# Reading a nanobody's interface with a DUF1653 domain, change by change

The target is a DUF1653 domain-containing protein from Octadecabacter, and the binder is a nanobody.

Target sequence: MSKLAALWRILIGESSSAPWAATHRHRKGGLYRVIGPAILEADRSSVVIYDDAEGTVWVRSKAEFYDGRFTPL

Starting nanobody sequence: QVQLVESGGGLVQPGGSLRLSCAASGFTSSIVIMAWFRQAPGKEREGVSWLDLRSGETTYVDSVKDRFTISRHNANNTVYLQMNMLKPEDTAIYYCAAMEVIPFPTPIAIKYYWGQGTQVTVSS

The two are predicted to dock like this:
């Protein structure tokens, strides 16, 4: 929790530097940009951090992200 | 829905002080960080200060350490930025911002909310 300020600085700085551009399409049709991989501290699981054009940032397990529901563009 | 409204900006001479306020409505327990950002003419928006609402921990960018203080009033969901020893370089539009973390249902969602900003001008 106390380290969320550092994450906020990184994520906001990235989005303000360049126009948002999708990197993947979900099989339901939504467009998303992968920001990068991470490790959740709570259980040390591997996750993918990604966002959408509305500015919501999503976090999902690496196994689920790469199970075929997302297609690279 | 979270709404943030800033106030307290204005014109002040170098060395002066201002106190910014951010009135928040629609707050939920999922809001975990309140912050101040600023954007000077011709520059990108930059973070100034962050307040962790659960721990009370505060963070400042180096250029404002020992001059600016972020604080909150629990009863009113109001966050403040006390700005002392102001310099011309502090001239900017100051934005209040909030970060929400929604851990249920998965995937985890992180949402950001922004106020419309308040102008601070430091000039003789």
């Amino acid at each position: 929790m106390s380290k969320l300020a550092a994450l906020w600085r990184i994520l906001i700085g990235e989005s303000s530097s360049a126009p948002w551009a999708a990197t993947h399409r979900h099989r339901k049709g939504g467009l998303y940009r992968v920001i990068g991989p991470a490790i959740l501290e709570a259980d040390r699981s591997s996750v993918v951090i990604y966002d959408d054009a509305e500015g919501t940032v999503w976090v999902r397990s690496k196994a689920e992200f790469y199970d075929g529901r997302f297609t690279p563009l | 829905q979270v709404q943030l409204v800033e106030s307290g900006g204005g014109l002040v001479q170098p060395g002066g002080s201002l106190r910014l306020s951010c009135a928040a409505s629609g707050f939920t327990s999922s809001i975990v960080i309140m912050a101040w950002f600023r954007q000077a003419p011709g520059k990108e928006r930059e973070g100034v200060s962050w307040l962790d609402l659960r721990s009370g921990e505060t963070t400042y960018v180096d250029s404002v350490k020992d001059r600016f203080t972020i604080s909150r009033h629990n009863a009113n969901n109001t966050v403040y930025l006390q700005m002392n020893m102001l310099k011309p370089e502090d001239t900017a539009i100051y934005y209040c911002a909030a970060m929400e973390v929604i851990p249920f249902p998965t995937p985890i969602a992180i949402k950001y909310y922004w106020g419309q900003g308040t102008q601070v001008t430091v000039s003789s």

Everything below, structures and outcomes alike, was computed; no binding was measured in any assay.

## Phe104Met

The first mutant replaced the nanobody's Phe104 with methionine, and it came out level with the reference, the starting design, by the score. Residues are numbered sequentially along each chain, which puts position 104 in the long CDR3 loop. Neither side chain made a steady contact with the target, so swapping an aromatic ring for a flexible, nonpolar chain probably had little to act on. The reference stayed as it was.

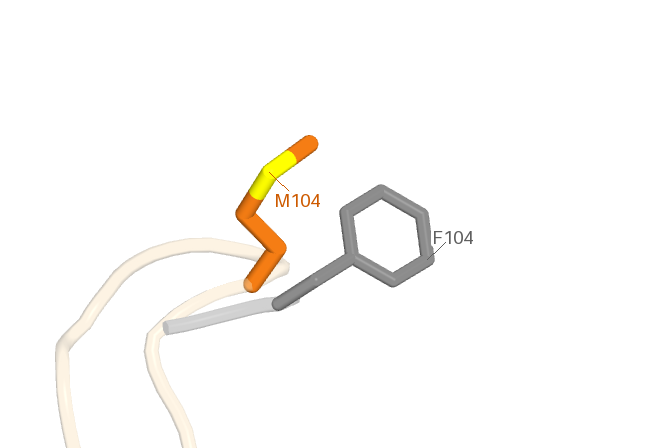
Phe104Met, with the old side chain in gray and the new one in orange; target residues are drawn in blue in these close-ups, but none was near enough to appear here. In every panel, a dashed line is a polar contact in that particular model; the text counts only contacts that most of the models share.

## Ile33Val + Val101Ile

This mutant shortened Ile33 in CDR1 and lengthened Val101 in CDR3. It was superior by the score and became the new reference. Val33 kept the contacts Ile33 had made with the target's helical residues Leu4 and Trp8, while Ile101 now grazed Leu4, which Val101 had not reached. A little more nonpolar surface near Leu4 may have helped, but the two changes were not separated.

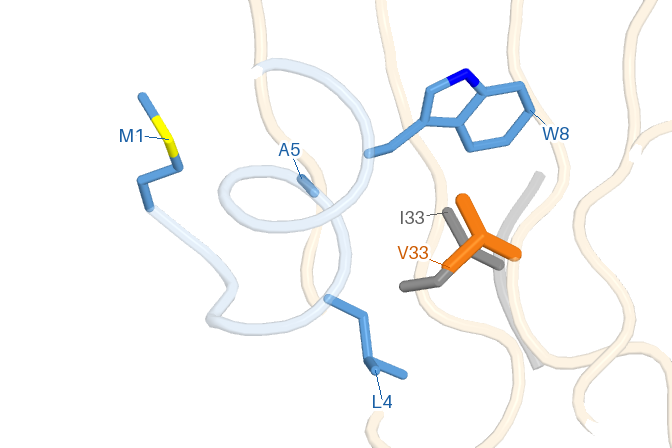
Ile33Val beside the target's Met1, Leu4, Ala5 and Trp8.

## Asp52Ser + Thr59Lys

Two CDR2 residues changed here, and the mutant was far inferior by the score. In the reference, Asp52 hydrogen-bonded to the target's Ser2 and Thr59 rested against Met1, both at the target's N-terminal end. The mutant's predicted complex was too uncertain for its contacts to be read. Serine is smaller than aspartate and uncharged, and lysine is long and positively charged, so either change could have disturbed this edge. The reference was kept.

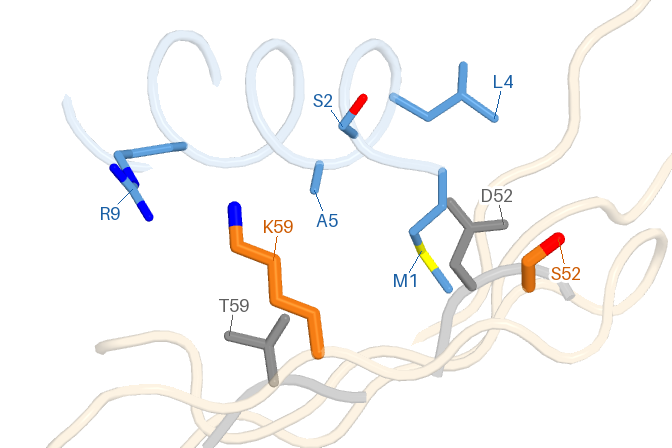
Thr59Lys and Asp52Ser near the target's Met1, Ser2, Leu4, Ala5 and Arg9.

## Val32Ile + Ile108Met

By the score, this pairing of a CDR1 change with a CDR3 change was far inferior to the reference, which stood. Val32 had touched the target's Leu4. Ile108 had packed against Val59, on a target strand, and paired with it through a backbone-to-backbone hydrogen bond. No trustworthy arrangement was predicted for the mutant. All the side chains involved are nonpolar, so polarity does not explain the fall, and the blame cannot be divided.

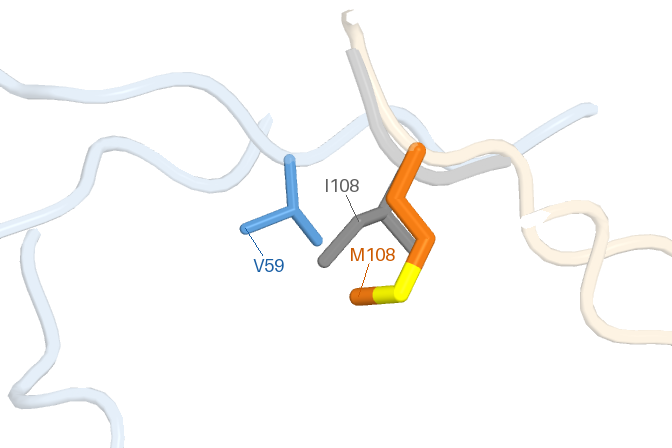
Ile108Met facing the target's Val59.

## Ala35Gln + Tyr112His

Ala35 in CDR1 became glutamine and Tyr112 in CDR3 became histidine; the result was far inferior by the score. Both original residues lay against the target's Trp8, and Tyr112 also reached Ile12 on the same face. The model gave no reliable placement for the mutant. Both replacements are more polar than a greasy surface of tryptophan and isoleucine would be expected to favor, though which did more harm is unknown. The reference did not change.

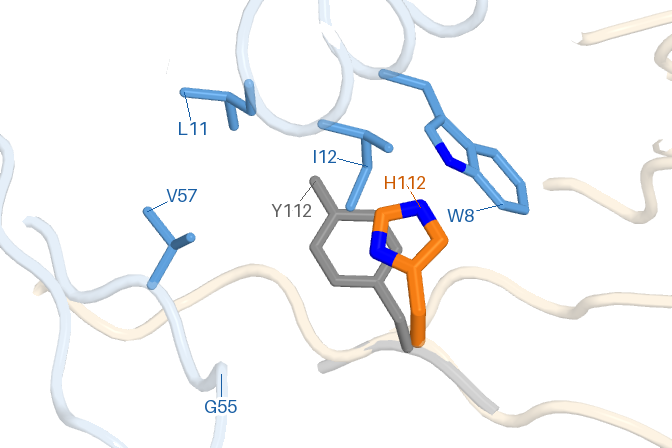
Tyr112His, laid onto the earlier design's pose, near the target's Trp8, Leu11, Ile12, Gly55 and Val57.

## Asp52Ile + Tyr112Trp

Here Asp52 became isoleucine while Tyr112 became tryptophan, and the mutant proved far inferior by the score. The reference, which remained in place, had Asp52 hydrogen-bonded to the target's Ser2 and Tyr112 packed on Trp8 and Ile12. The mutant's own contacts could not be read with confidence. Isoleucine cannot make a side-chain hydrogen bond, and tryptophan is bulkier than tyrosine; either may have contributed.

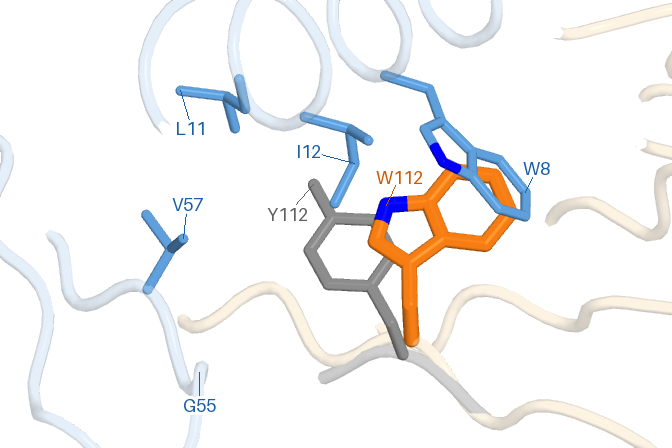
Tyr112Trp, laid onto the earlier design's pose, near the target's Trp8, Leu11, Ile12, Gly55 and Val57.

## Tyr112Leu

With position 112 changed alone, the mutant was inferior by the score, and the reference held. Leu112 still met the target's Trp8 but no longer Ile12, which the nanobody's framework residue Phe37 now touched instead. Contacts further away also disappeared: Asp52 with Ser2, Thr59 with Met1, and Met99 with Leu4. Leucine is nonpolar but lacks an aromatic ring, which suggests that greasiness alone did not replace what tyrosine supplied.

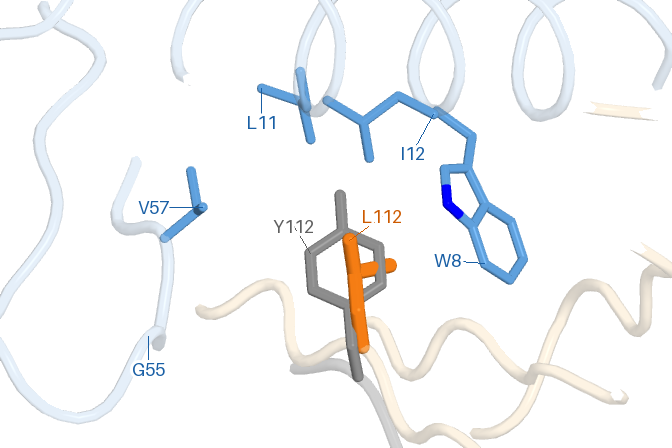
Tyr112Leu near the target's Trp8, Leu11, Ile12, Gly55 and Val57.

## Ile108Leu + Ile110Phe

These two CDR3 changes together were far inferior by the score, so the reference was retained. Ile108 and Ile110 had each packed on a target strand residue, Val59 and Val57 respectively, and each had formed a backbone-to-backbone hydrogen bond with that same residue. The mutant's pose was too doubtful to show what survived. Phenylalanine is larger than isoleucine and may have fitted poorly, but leucine's share of the loss stayed open.

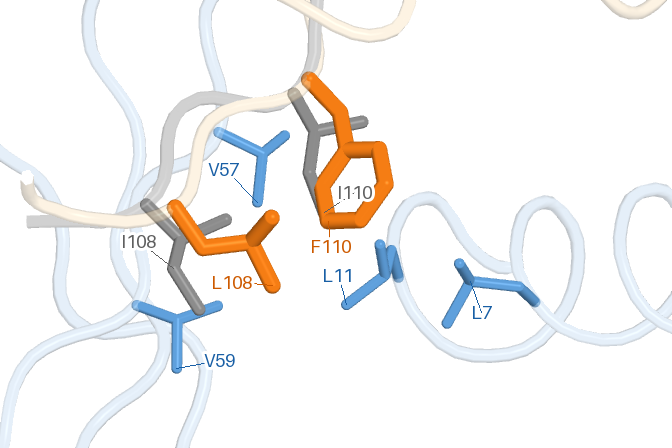
Ile110Phe and Ile108Leu near the target's Leu7, Leu11, Val57 and Val59.

## Thr59Val + Pro107Leu

This mutant, with one change in CDR2 and one in CDR3, was level with the reference by the score and was not carried forward. Val59 packed on the target's Ala5 rather than on Met1, where Thr59 had been. Leu107 kept both of proline's partners, the strand residues Trp58 and Arg60. One small contact was traded for another and the rest persisted, which fits the even result.

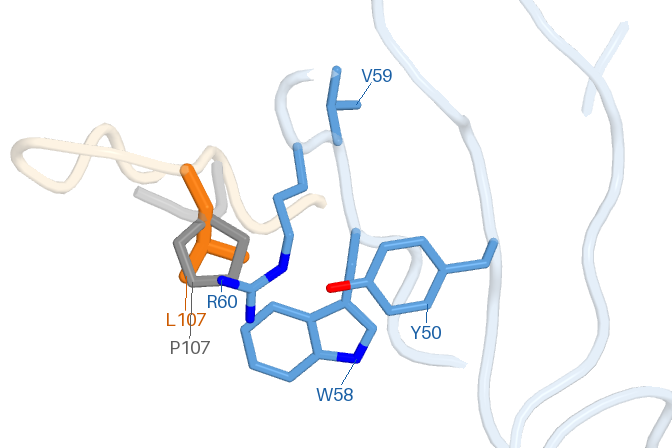
Pro107Leu near the target's Tyr50, Trp58, Val59 and Arg60.

## Val32Phe + Met99Val

Enlarging Val32 in CDR1 and trimming Met99 in CDR3 gave a mutant inferior by the score, leaving the reference in place. Phe32 lost the contact with the target's Leu4, and Val99 kept Trp8 but also let go of Leu4. Elsewhere, Trp50 left Arg9, and the hydrogen bonds of Asp52 and Glu57 to Ser2 were gone, although Tyr112 gained Leu11. Weaker cover over Leu4 probably contributed, with the two changes sharing responsibility.

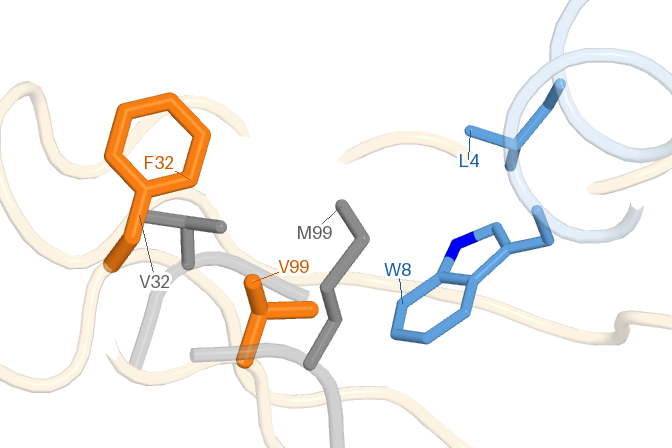
Met99Val and Val32Phe near the target's Leu4 and Trp8.

## Trp50Glu + Ile108Leu

The next mutant exchanged Trp50 in CDR2 for glutamate and Ile108 in CDR3 for leucine. It was far inferior by the score, and the reference continued. Trp50 had covered the target's Ala5, Trp8 and Arg9, while Ile108 had paired with Val59. No dependable complex was predicted. Glutamate might seem suited to positively charged Arg9, but it gives up the broad aromatic surface that lay on Ala5 and Trp8; that is a likely cost, not an isolated one.

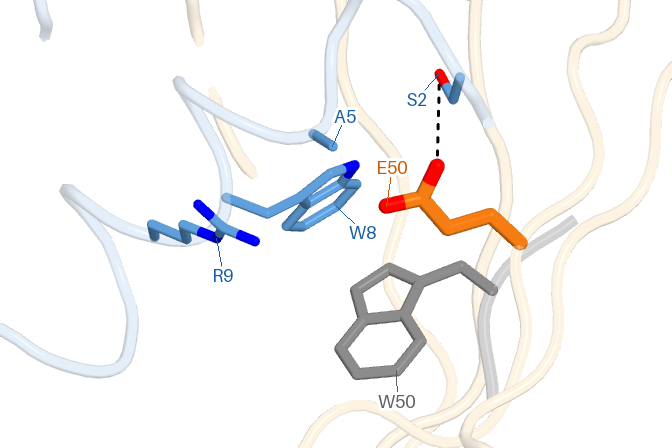
Trp50Glu near the target's Ser2, Ala5, Trp8 and Arg9.

## Ala109Glu + Tyr112Leu

Tyr112Leu returned, now joined by Ala109Glu in CDR3, and the mutant was far inferior by the score. Ala109 had packed on the target's Trp58; the mutant's contacts could not be read. Against the same reference, Tyr112Leu alone had fallen less far, so Ala109Glu probably deepened the loss. A larger, charged side chain seems a poor substitute for small, nonpolar alanine beside Trp58. The reference was unchanged.

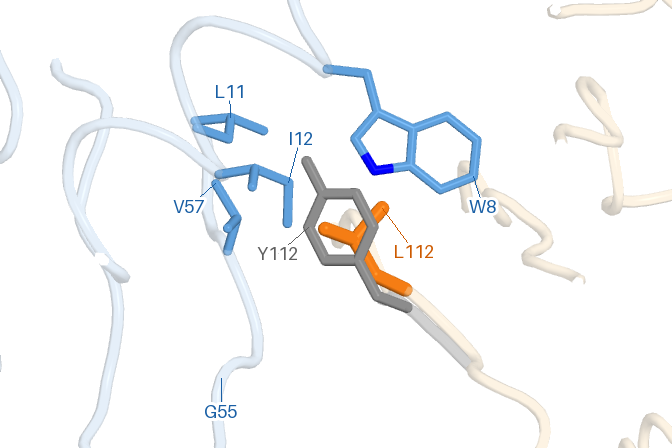
Tyr112Leu near the target's Trp8, Leu11, Ile12, Gly55 and Val57.

## Thr106Ser + Ile110Leu

Both changes sat in CDR3, and together they were far inferior by the score, so the reference stayed. The contacts alone would not have suggested it. Ser106 hydrogen-bonded to the target's Glu64, which Thr106 had only skimmed; Leu110 kept both its packing and its backbone pairing with Val57; and Phe37 gained Ile12. Nothing in this list explains the drop, a reminder that counting contacts is not enough.

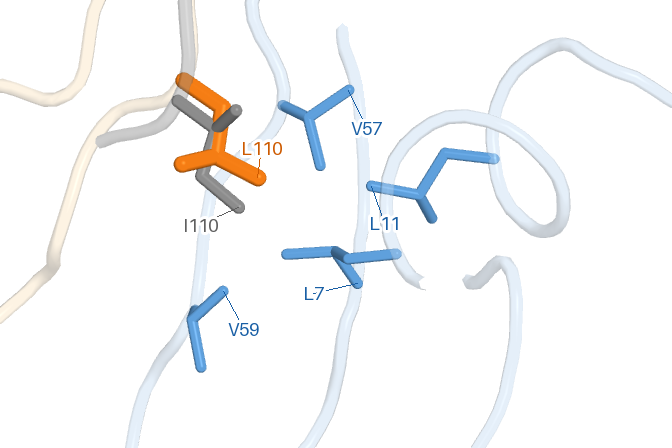
Ile110Leu near the target's Leu7, Leu11, Val57 and Val59.

## Glu57Val

Changing only Glu57, in CDR2, left the mutant level with the reference by the score, and the reference was kept. Glu57 had packed on the target's Ser2 and hydrogen-bonded to its backbone. Val57 kept the packing but, being nonpolar, could not make the bond. That hydrogen bond therefore appears to have counted for little in the prediction.

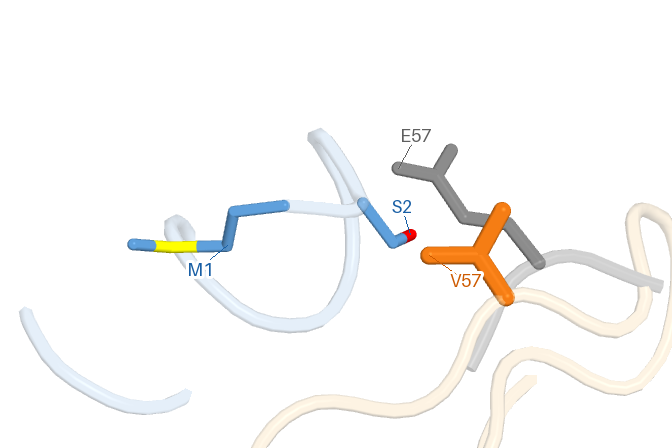
Glu57Val near the target's Met1 and Ser2.

## Phe104Met + Tyr112Phe

Phe104Met came back alongside Tyr112Phe, and this mutant was superior by the score, becoming the new reference. Met104 again made no steady contact. Phe112 held the target's Trp8 and Ile12 and added Leu11, which the nanobody's Ile110 now reached too. Phenylalanine keeps the ring but drops tyrosine's polar hydroxyl, a plausible advantage on this nonpolar patch. Phe104Met had been level by itself in the starting design, which points toward position 112 without proving it.

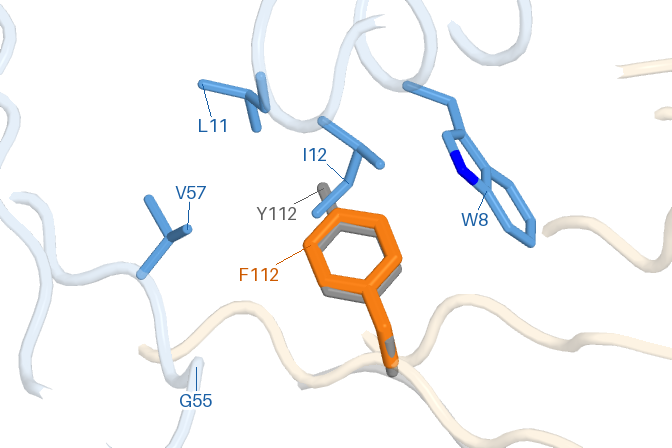
Tyr112Phe near the target's Trp8, Leu11, Ile12, Gly55 and Val57.

## Pro107Val

A single CDR3 change, proline to valine at position 107, was superior by the score and was carried forward. Val107 packed on the target's Trp58 and Arg60, just as Pro107 had. The gain belongs to this change, but the contacts do not reveal its source.

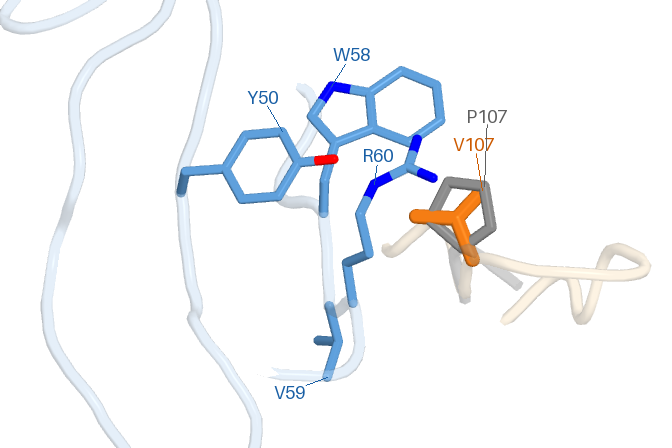
Pro107Val near the target's Tyr50, Trp58, Val59 and Arg60.

## The best design

The Pro107Val mutant was the best overall, far superior to the starting design by the score. It carried Ile33Val, Val101Ile, Phe104Met, Pro107Val and Tyr112Phe, and its predicted interface was confident.

Final nanobody sequence: QVQLVESGGGLVQPGGSLRLSCAASGFTSSIVVMAWFRQAPGKEREGVSWLDLRSGETTYVDSVKDRFTISRHNANNTVYLQMNMLKPEDTAIYYCAAMEIIPMPTVIAIKFYWGQGTQVTVSS

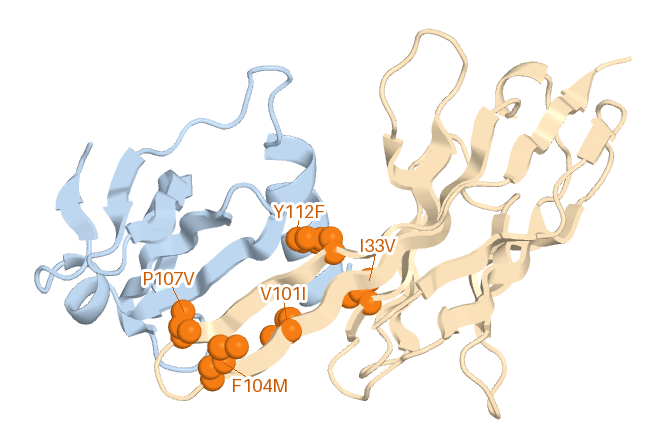
The whole final complex, with the target in pale blue, the binder in pale orange and the side chains that differ from the start as orange spheres.

## What this target wants from a binder

The predictions favor a nonpolar, partly aromatic surface over the target's helix, centered on Trp8. Position 112 is the clearest case: phenylalanine looks best, tyrosine serviceable and leucine worse, while histidine and tryptophan appeared only in failing pairs. Trp50, Ala35 and Met99 also cover Trp8, and polar replacements at 50 and 35 are best avoided, though neither was tested alone. Near Leu4, valine serves well at 32 and 33.

Along the target's strand, the predictions favor keeping isoleucine at 108 and 110, where the backbones pair with Val59 and Val57. Every substitution there came in a far inferior pair, so the caution is sound but the cause unproven. Valine is favored at 107, and small, uncharged alanine at 109, beside Trp58.

At the target's N-terminal end, Asp52 is worth keeping for its hydrogen bond to Ser2, again on evidence from pairs only. Position 59 seems to tolerate threonine or valine, with lysine a risk, and position 57 accepts glutamate or valine. Position 104 touches nothing steadily and offers little to gain by itself.